# Editing a minibinder against a BrnT family toxin

Our target was a bacterial toxin of the BrnT family, the toxic half of a toxin–antitoxin pair.

Here is its sequence: MEFEWDDDKSEACLRQRGFDFAYATQVFFDPGRTVLPDDRMIYGEVRYQVYGTVTGRLFVVVFTQRGGRFRIISARKANQREVKRYGRLQN

We began with this 87-residue minibinder: RRRRSTMTIAEARAAFRAMSPAEREAFVQAQPDKHREEALNFLELLEYSADAEMAERVVRSGLSGLTLEELERMLDEFAEFLRRRAQ

Here is the predicted structure of the unmutated complex.
């Protein structure tokens, strides 16, 4: 899998949330990940959310697919409600 | 002193688009530490939702990282932040 993103967004994520988009891409290698469509479009692209575990913590990554690459739009830690709903899905 | 927010998601999205990245970060920094993550999730909701109806639907489904209570709180805080900025 090949990934791309806006470097300024990744740096802001690191500053504000404590991890960057490169770290967040690990969700895509969680065999128990859940991928949902995300109708929050900003003009023209279908987007998805992936819920996946990285080092024992559930993350949520918004992405789109472009020309054989996954473009990372945003990334965050899952909240308690999301952990209850989507956590441990690979078990 | 407690009020219902009158700011709509649509109004908040419009105001968000008029803000610089530095102003958006200032909003986050103005929140108590315990509400910083919800403030970040709120700004992402405004940035990445196609419209106000979609934003509300995503919150109700639990996919935004916010509850409806948190969304209401953030709308109130955002309106207050904008009011102070205009002074």
């Amino acid at each position: 899998m090949e990934f791309e993103w806006d470097d300024d967004k990744s740096e802001a994520c690191l500053r504000q949330r404590g991890f960057d988009f490169a770290y967040a891409t690990q969700v895509f290698f969680d065999p128990g990940r859940t991928v949902l469509p995300d109708d929050r479009m900003i003009y023209g692209e279908v987007r998805y959310q992936v819920y996946g575990t990285v080092t024992g913590r559930l993350f949520v990554v918004v992405f789109t697919q472009r020309g054989g690459r996954f473009r990372i739009i945003s990334a965050r830690k899952a909240n308690q409600r999301e952990v209850k709903r989507y956590g441990r899905l690979q078990n | 002193r407690r009020r219902r927010s009158t700011m709509t998601i649509a109004e908040a999205r419009a105001a968000f688009r008029a803000m610089s990245p530095a102003e958006r970060e200032a909003f986050v920094q103005a929140q108590p530490d315990k509400h910083r993550e919800e403030a970040l999730n709120f700004l992402e909701l405004l940035e990445y939702s196609a419209d106000a109806e979609m934003a509300e639907r995503v919150v109700r489904s639990g996919l935004s990282g916010l509850t409806l209570e948190e969304l209401e709180r953030m709308l109130d805080e955002f309106a207050e932040f904008l009011r102070r900025r205009a002074q």

The site on the target was rich in positive charge. Its helices supplied Lys9, Arg15, Arg17, Arg81 and Arg85, along with Gln16 and Tyr86. Its strands offered Leu36, Gln49, Tyr51, Ile73, Ser74 and Arg76, and a loop carried Asp39, Arg40, Met41 and Ile42.

Every structure and binding outcome here was computed, not measured. Each mutant was built on the best design so far, which I'll call the reference, and compared with it. Edits always name binder residues.

## Mutant 1: Tyr48→Gln/Leu63→Arg

Tyr48, in the binder's third helix, hydrogen-bonded with target Arg47 and Ile73. Leu63, in a loop, lay against target Leu36, Tyr51 and Tyr86. This mutant was predicted to bind more strongly than the start, and it became the reference.

Gln48 now hydrogen-bonded to target Arg40 and Ser74. Arg63 still rested on target Leu36 and Tyr86, and added a salt bridge to Asp39 and a hydrogen bond to the Pro37 backbone. Arginine's greasy stem and charged tip plausibly suited that mixed surface, though either edit could have driven the gain.

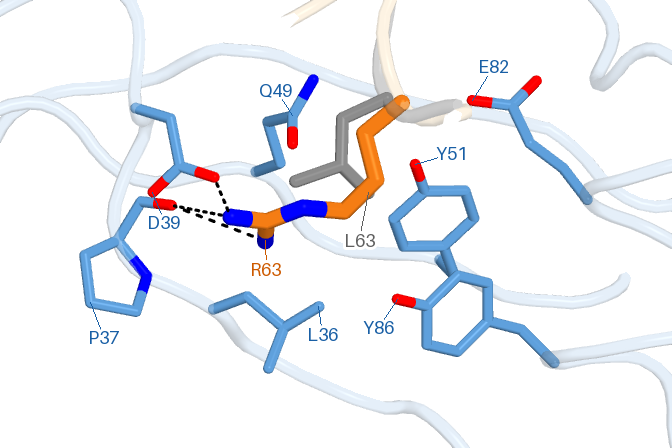
Leu63→Arg near target Leu36, Pro37, Asp39 and Tyr86, with the old side chain gray, the new one orange and target residues blue. These views use one predicted model apiece and draw its polar contacts as dashes; only those that persist from model to model count as bonds in the text.

## Mutant 2: Leu45→Thr/Ser64→Glu

Leu45, in the third helix, only grazed target Arg40, and loop residue Ser64 brushed target Arg76 and Glu82. Placed in the reference, these edits shifted predicted binding sharply for the worse.

Neither new residue found a firm partner, and binder Glu47 lost its salt bridge to target Lys9. Threonine, a poor helix former, may have unsettled the helix.

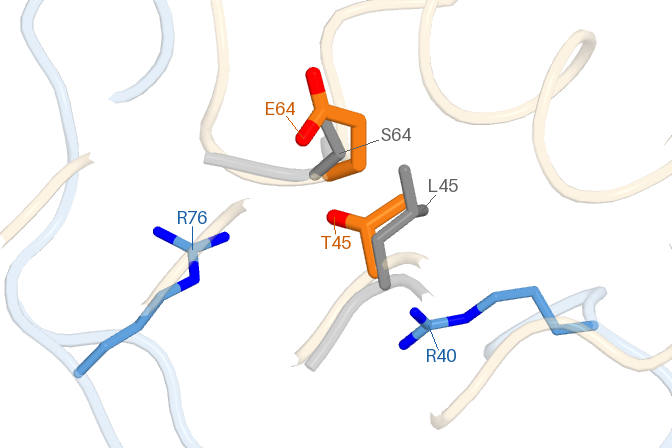
Leu45→Thr/Ser64→Glu, with target Arg40 and Arg76.

## Mutant 3: Glu47→Arg/Thr67→Tyr

Glu47, in the third helix, paired with target Lys9, while loop residue Thr67 skimmed target Arg81. The result was a large loss in predicted affinity.

The binder could not be placed reliably, so I have no new contacts to describe. Turning an attraction to Lys9 into a repulsion was one likely cause.

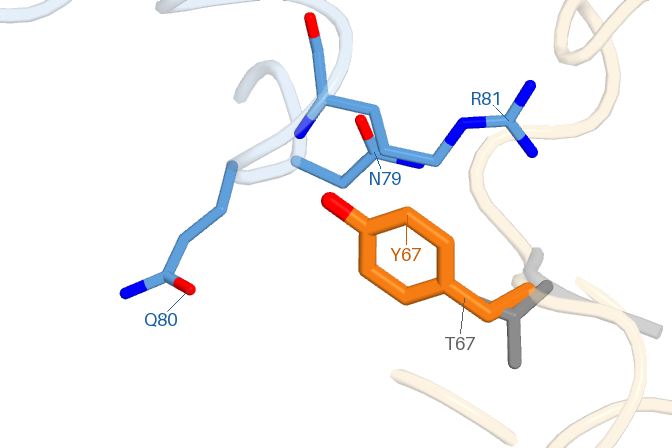
Thr67→Tyr laid onto the earlier design's pose, beside target Asn79, Gln80 and Arg81.

## Mutant 4: Gln48→Arg/Arg63→Glu

Gln48 hydrogen-bonded to target Arg40 and Ser74, and Arg63 paired with target Asp39. Here's what the edits did: they lowered computed affinity a great deal.

Arg48 sat close to the like charges of target Arg40 and Arg47, while Glu63 made only a backbone hydrogen bond with target Arg76. Both charges appeared mismatched to their surroundings.

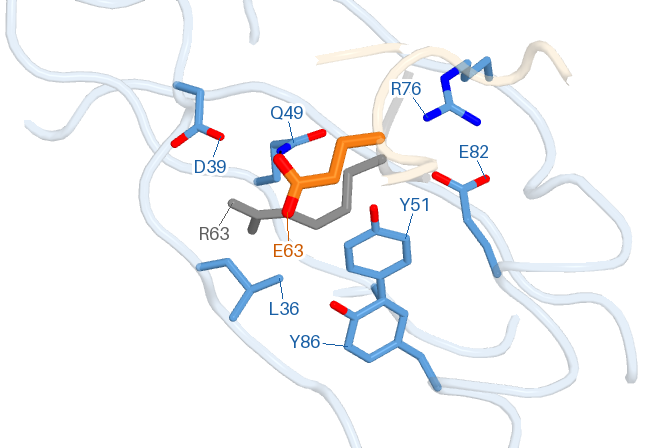
Arg63→Glu, with target Leu36, Asp39, Tyr51 and Arg76.

## Mutant 5: Arg60→Ser/Arg63→Gln

Arg60, in the fourth helix, lightly touched target Arg81, and Arg63 reached target Leu36, Pro37, Asp39 and Tyr86. The prediction was a poorer binder than the reference.

Ser60 made no lasting contact, and Gln63 engaged only target Gln49. Shorter and neutral, glutamine presumably could not replace arginine's reach or charge.

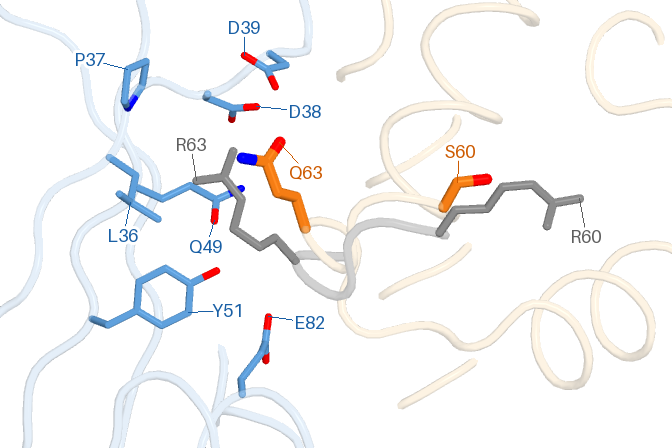
Arg60→Ser/Arg63→Gln, with target Leu36, Asp39 and Gln49.

## Mutant 6: Glu25→Gln/Leu40→Tyr

Glu25, in the second helix, formed a salt bridge with target Arg15. Leu40, in the third, leaned on target Gln16 and Arg17. With these edits, binding was expected to decrease.

Tyr40 kept those neighbors and added target Ala12, but Gln25 hardly met Arg15. Perhaps the extra packing could not repay the lost charge pair.

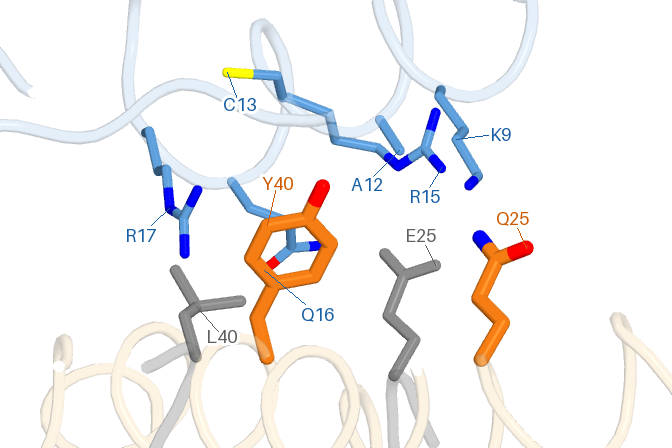
Glu25→Gln/Leu40→Tyr, with target Ala12, Arg15, Gln16 and Arg17.

## Mutant 7: Leu40→Phe/Gly65→Arg

Leu40 again started against target Gln16 and Arg17, and loop residue Gly65 had a backbone hydrogen bond to target Asn79. This mutant was predicted to bind far more weakly than the reference.

No dependable arrangement of the complex emerged. Arginine may have cost the loop its flexibility while bringing positive charge near target Arg76, but the bulkier phenylalanine could also have contributed.

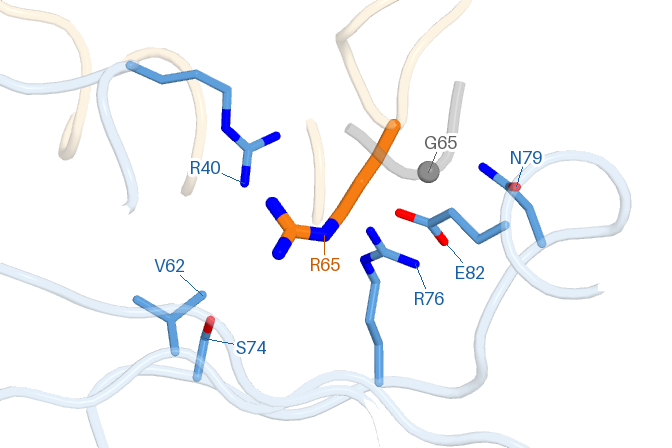
Gly65→Arg, with target Arg76, Asn79 and Glu82.

## Mutant 8: Asn41→Gln/Gly65→Glu

Asn41, in the third helix, hydrogen-bonded to target Arg17, as Gly65's backbone did to target Asn79. Together, the edits shifted modelled binding very unfavorably.

The binder's position was again uncertain. Mutants with either charge at 65 had now fared badly, which suggested a need for glycine's small size or backbone freedom, although neither edit came alone.

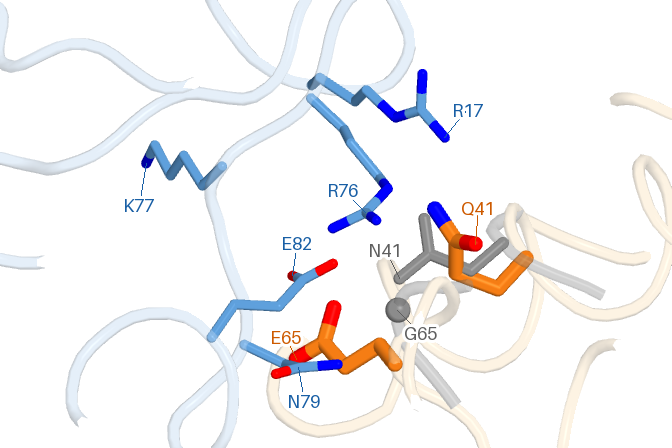
Asn41→Gln/Gly65→Glu, with target Arg17, Arg76 and Asn79.

## Mutant 9: Lys34→Glu/Gln48→Trp

Both positions lay in the third helix. Lys34 had no regular partner, whereas Gln48 bonded to target Arg40 and Ser74. Against the target, this mutant showed a loss in computed affinity.

Trp48 pressed against target Arg40, Arg47 and Ile73 without those hydrogen bonds, and binder Glu44 lost its salt bridge to target Arg17. Bulk seemed a poor substitute for polar bonding here.

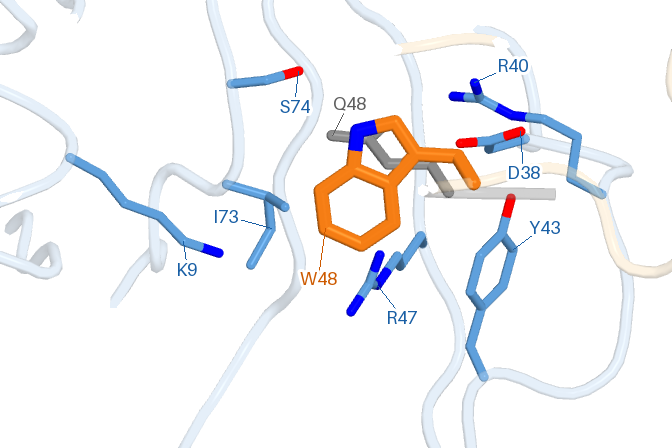
Gln48→Trp, with target Arg40, Arg47, Ile73 and Ser74.

## Mutant 10: Glu37→Met/Val59→Ile

Glu37, in the third helix, paired with target Arg17, and Val59, in the fourth, grazed target Arg81. What did the edits do? They lowered predicted affinity steeply.

The modelled complex was too uncertain to read. Removing an acid beside Arg17 may have mattered, as may extra bulk at 59.

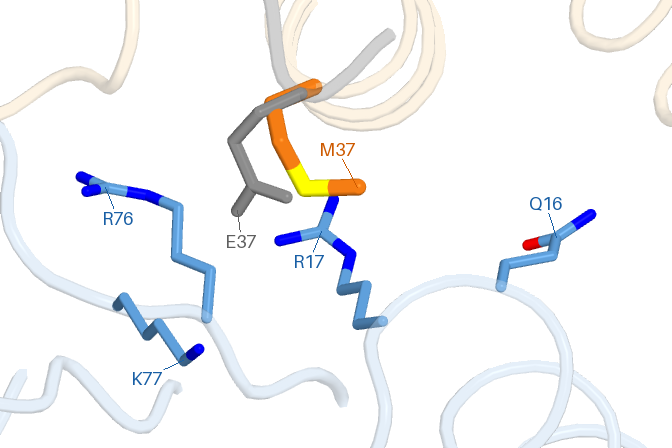
Glu37→Met, with target Gln16, Arg17, Arg76 and Lys77.

## Mutant 11: Pro21→Lys/Leu68→Arg

Neither Pro21, in the second helix, nor Leu68, in the fifth, had a steady contact with the target. This mutant was predicted to be a better binder, and it became the reference.

The new residues also stayed off the target. Elsewhere, binder Arg63 gained packing against target Tyr51, and binder Glu44 lost a hydrogen bond to target Ser74. These contacts did not clearly explain the gain.

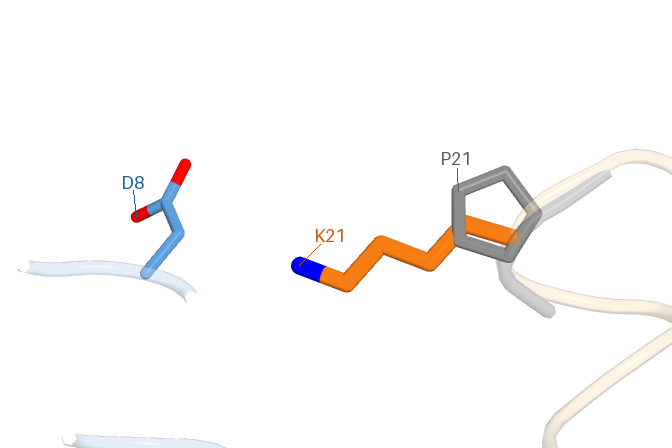
Pro21→Lys, with target Asp8.

## Mutant 12: Leu45→Tyr/Val59→Ala

Leu45 and Val59 made only glancing contact with target Arg40 and Arg81, respectively. Once both were replaced, binding was expected to fall far below that of the reference.

Neither replacement held on to the target, and despite some gains elsewhere, binder Arg63 lost its contacts with target Leu36 and Pro37. The original side chains may have supported the binder's own fold.

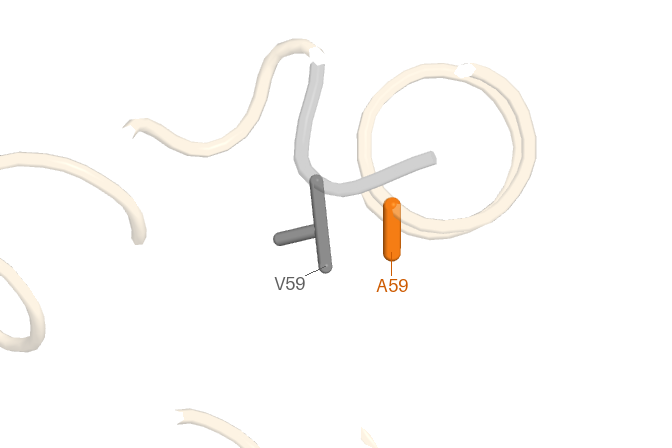
Val59→Ala, with no target residue close enough to be drawn.

## Mutant 13: Glu38→Lys/Met54→Ala

Glu38, in the third helix, had no stable target contact, and Met54, in the fourth, rested on target Arg40. This mutant was predicted to bind more strongly than the reference, and both edits were carried forward.

Lys38 just reached target Asn79, and Ala54 still met Arg40. Binder Arg57 gained a hydrogen bond to the backbone of target Asp39, while binder Gly65 lost its bond to Asn79. The smaller alanine may have let the helix settle against the target loop, though its effect was not isolated.

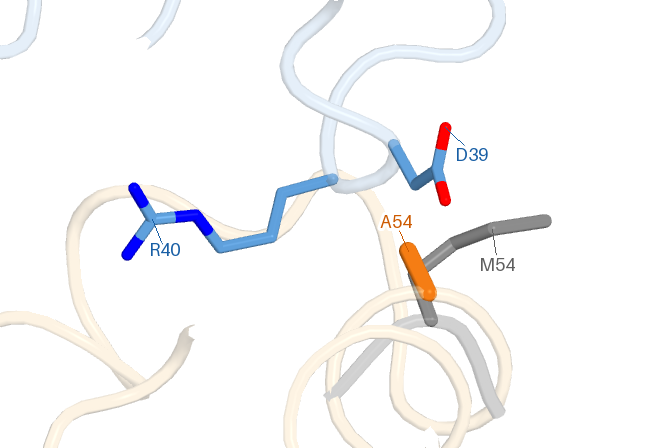
Met54→Ala, with target Asp39 and Arg40.

## Mutant 14: Leu45→Pro/Arg63→Tyr

Leu45 still brushed target Arg40. Arg63 by now engaged target Leu36, Pro37, Asp39, Gln49, Tyr51, Arg76 and Tyr86. In the reference, these edits shifted predicted binding heavily for the worse.

No trustworthy placement was found. Proline probably disrupted the third helix, and tyrosine had no positive charge to offer Asp39.

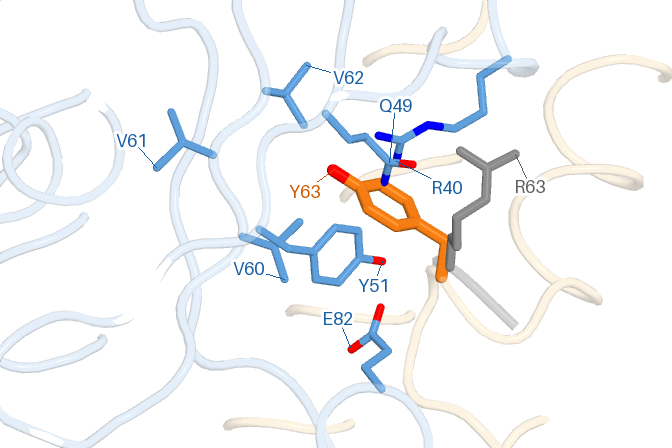
Arg63→Tyr laid onto the earlier design's pose, near target Arg40, Gln49, Tyr51 and Glu82.

## Mutant 15: Leu40→Glu/Asp51→Asn

Leu40 lay against target Gln16 and Arg17, while loop residue Asp51 had no consistent partner. The outcome was a large loss in modelled affinity.

Glu40 kept the packing and formed a salt bridge with Arg17, but binder Glu37 lost its own. Asn51 only skimmed target Ile42. The neighboring acids may have competed for one arginine, though that swap hardly explained so large a drop.

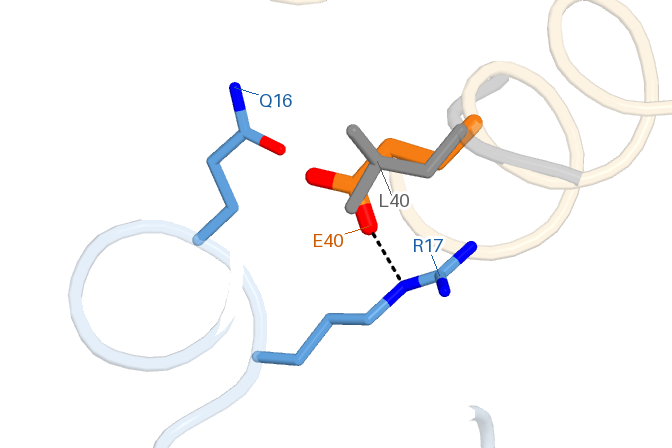
Leu40→Glu, with target Gln16 and Arg17.

## Mutant 16: Glu37→Asp/Thr67→Trp

Glu37 paired with target Arg17, and Thr67 now rested on target Arg81. Here's what this pair did: it left predicted affinity about unchanged, and the reference stayed.

The shorter Asp37 scarcely reached Arg17, while Trp67 lay on Arg81. Either that salt bridge was dispensable with an acid still nearby, or tryptophan made up for it.

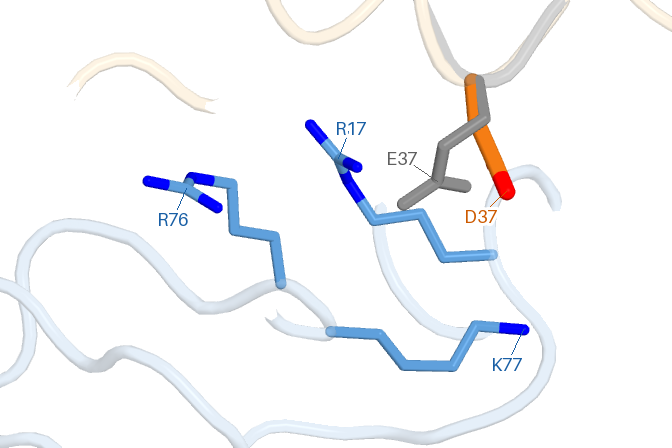
Glu37→Asp, with target Arg17, Arg76 and Lys77.

## Mutant 17: Glu37→Asp/Arg63→Tyr

Glu37 and Arg63 formed salt bridges with target Arg17 and Asp39, respectively. This mutant was predicted to be a much poorer binder than the reference.

Asp37 again made only faint contact. Tyr63 turned to target Arg85 and Tyr86, leaving Leu36, Asp39 and Tyr51. Since Asp37 was tolerated in the previous mutant, losing Arg63 was the likelier cause.

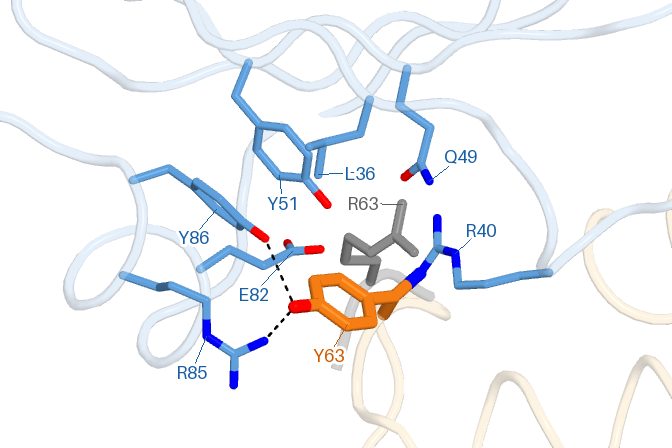
Arg63→Tyr, with target Leu36, Tyr51, Arg85 and Tyr86.

## Mutant 18: Glu37→Thr/Gln48→Arg

Glu37 held target Arg17, and Gln48 bonded with target Arg40, Arg47 and Ser74. With both changed, binding was expected to decrease greatly.

The binder could not be positioned with confidence. Removing an acid and adding a base plausibly both worked against this arginine-rich surface.

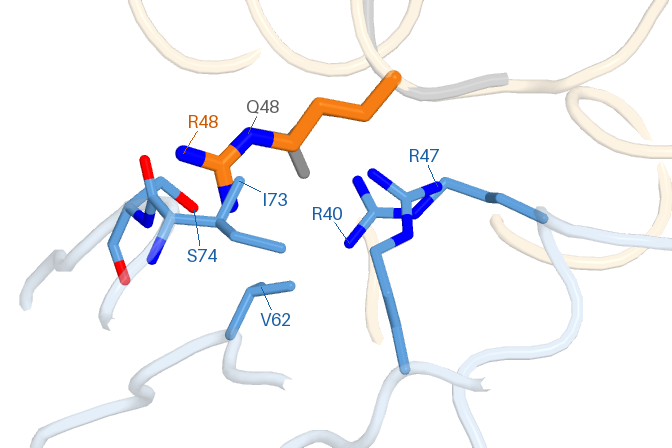
Gln48→Arg laid onto the earlier design's pose, near target Arg40, Arg47, Ile73 and Ser74.

## What this target wants from a binder

The best design was mutant 13, which carried Pro21→Lys/Glu38→Lys/Tyr48→Gln/Met54→Ala/Leu63→Arg/Leu68→Arg. It was predicted to bind far better than the start, with a confidently modelled interface.

Here is its sequence: RRRRSTMTIAEARAAFRAMSKAEREAFVQAQPDKHREKALNFLELLEQSADAEAAERVVRSGRSGLTREELERMLDEFAEFLRRRAQ

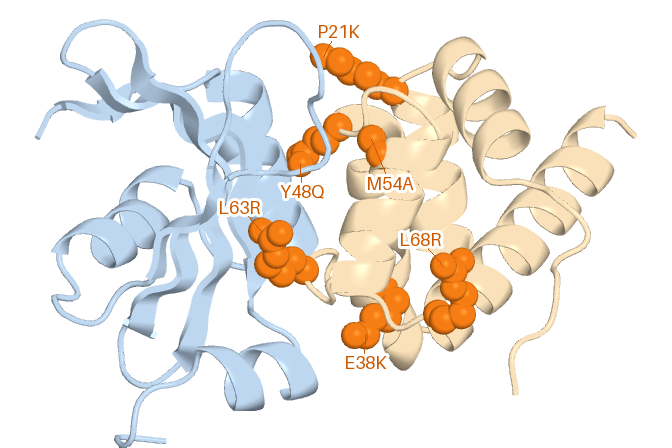
The final complex, with the target pale blue, the binder pale orange and side chains that differ from the start as orange spheres.

So what should you take away? Edits came in pairs, which makes lessons about single positions inferences. Most consistently, the predictions favored arginine at binder position 63, long enough to lie across target Leu36, Tyr51 and Tyr86 and still pair with Asp39. At 48, they favored glutamine, a neutral hydrogen-bonding partner for target Arg40 and Ser74.

The favored designs also faced the target's basic helix with acids: binder Glu25 met target Arg15, Glu37 and Glu44 met target Arg17, and Glu47 met target Lys9. Binder Leu40 and Asn41 completed that patch, while the binder's compact Ser49, Ala50, Ala54 and Val58 surrounded target Arg40.

The predictions argued against positive charge at binder positions 47 and 48, an aromatic ring at 40, 48 or 63, and removing the negative charge at 25 or 37. They also favored leaving Leu45, Val59 and Gly65 alone, however little those residues touched the target.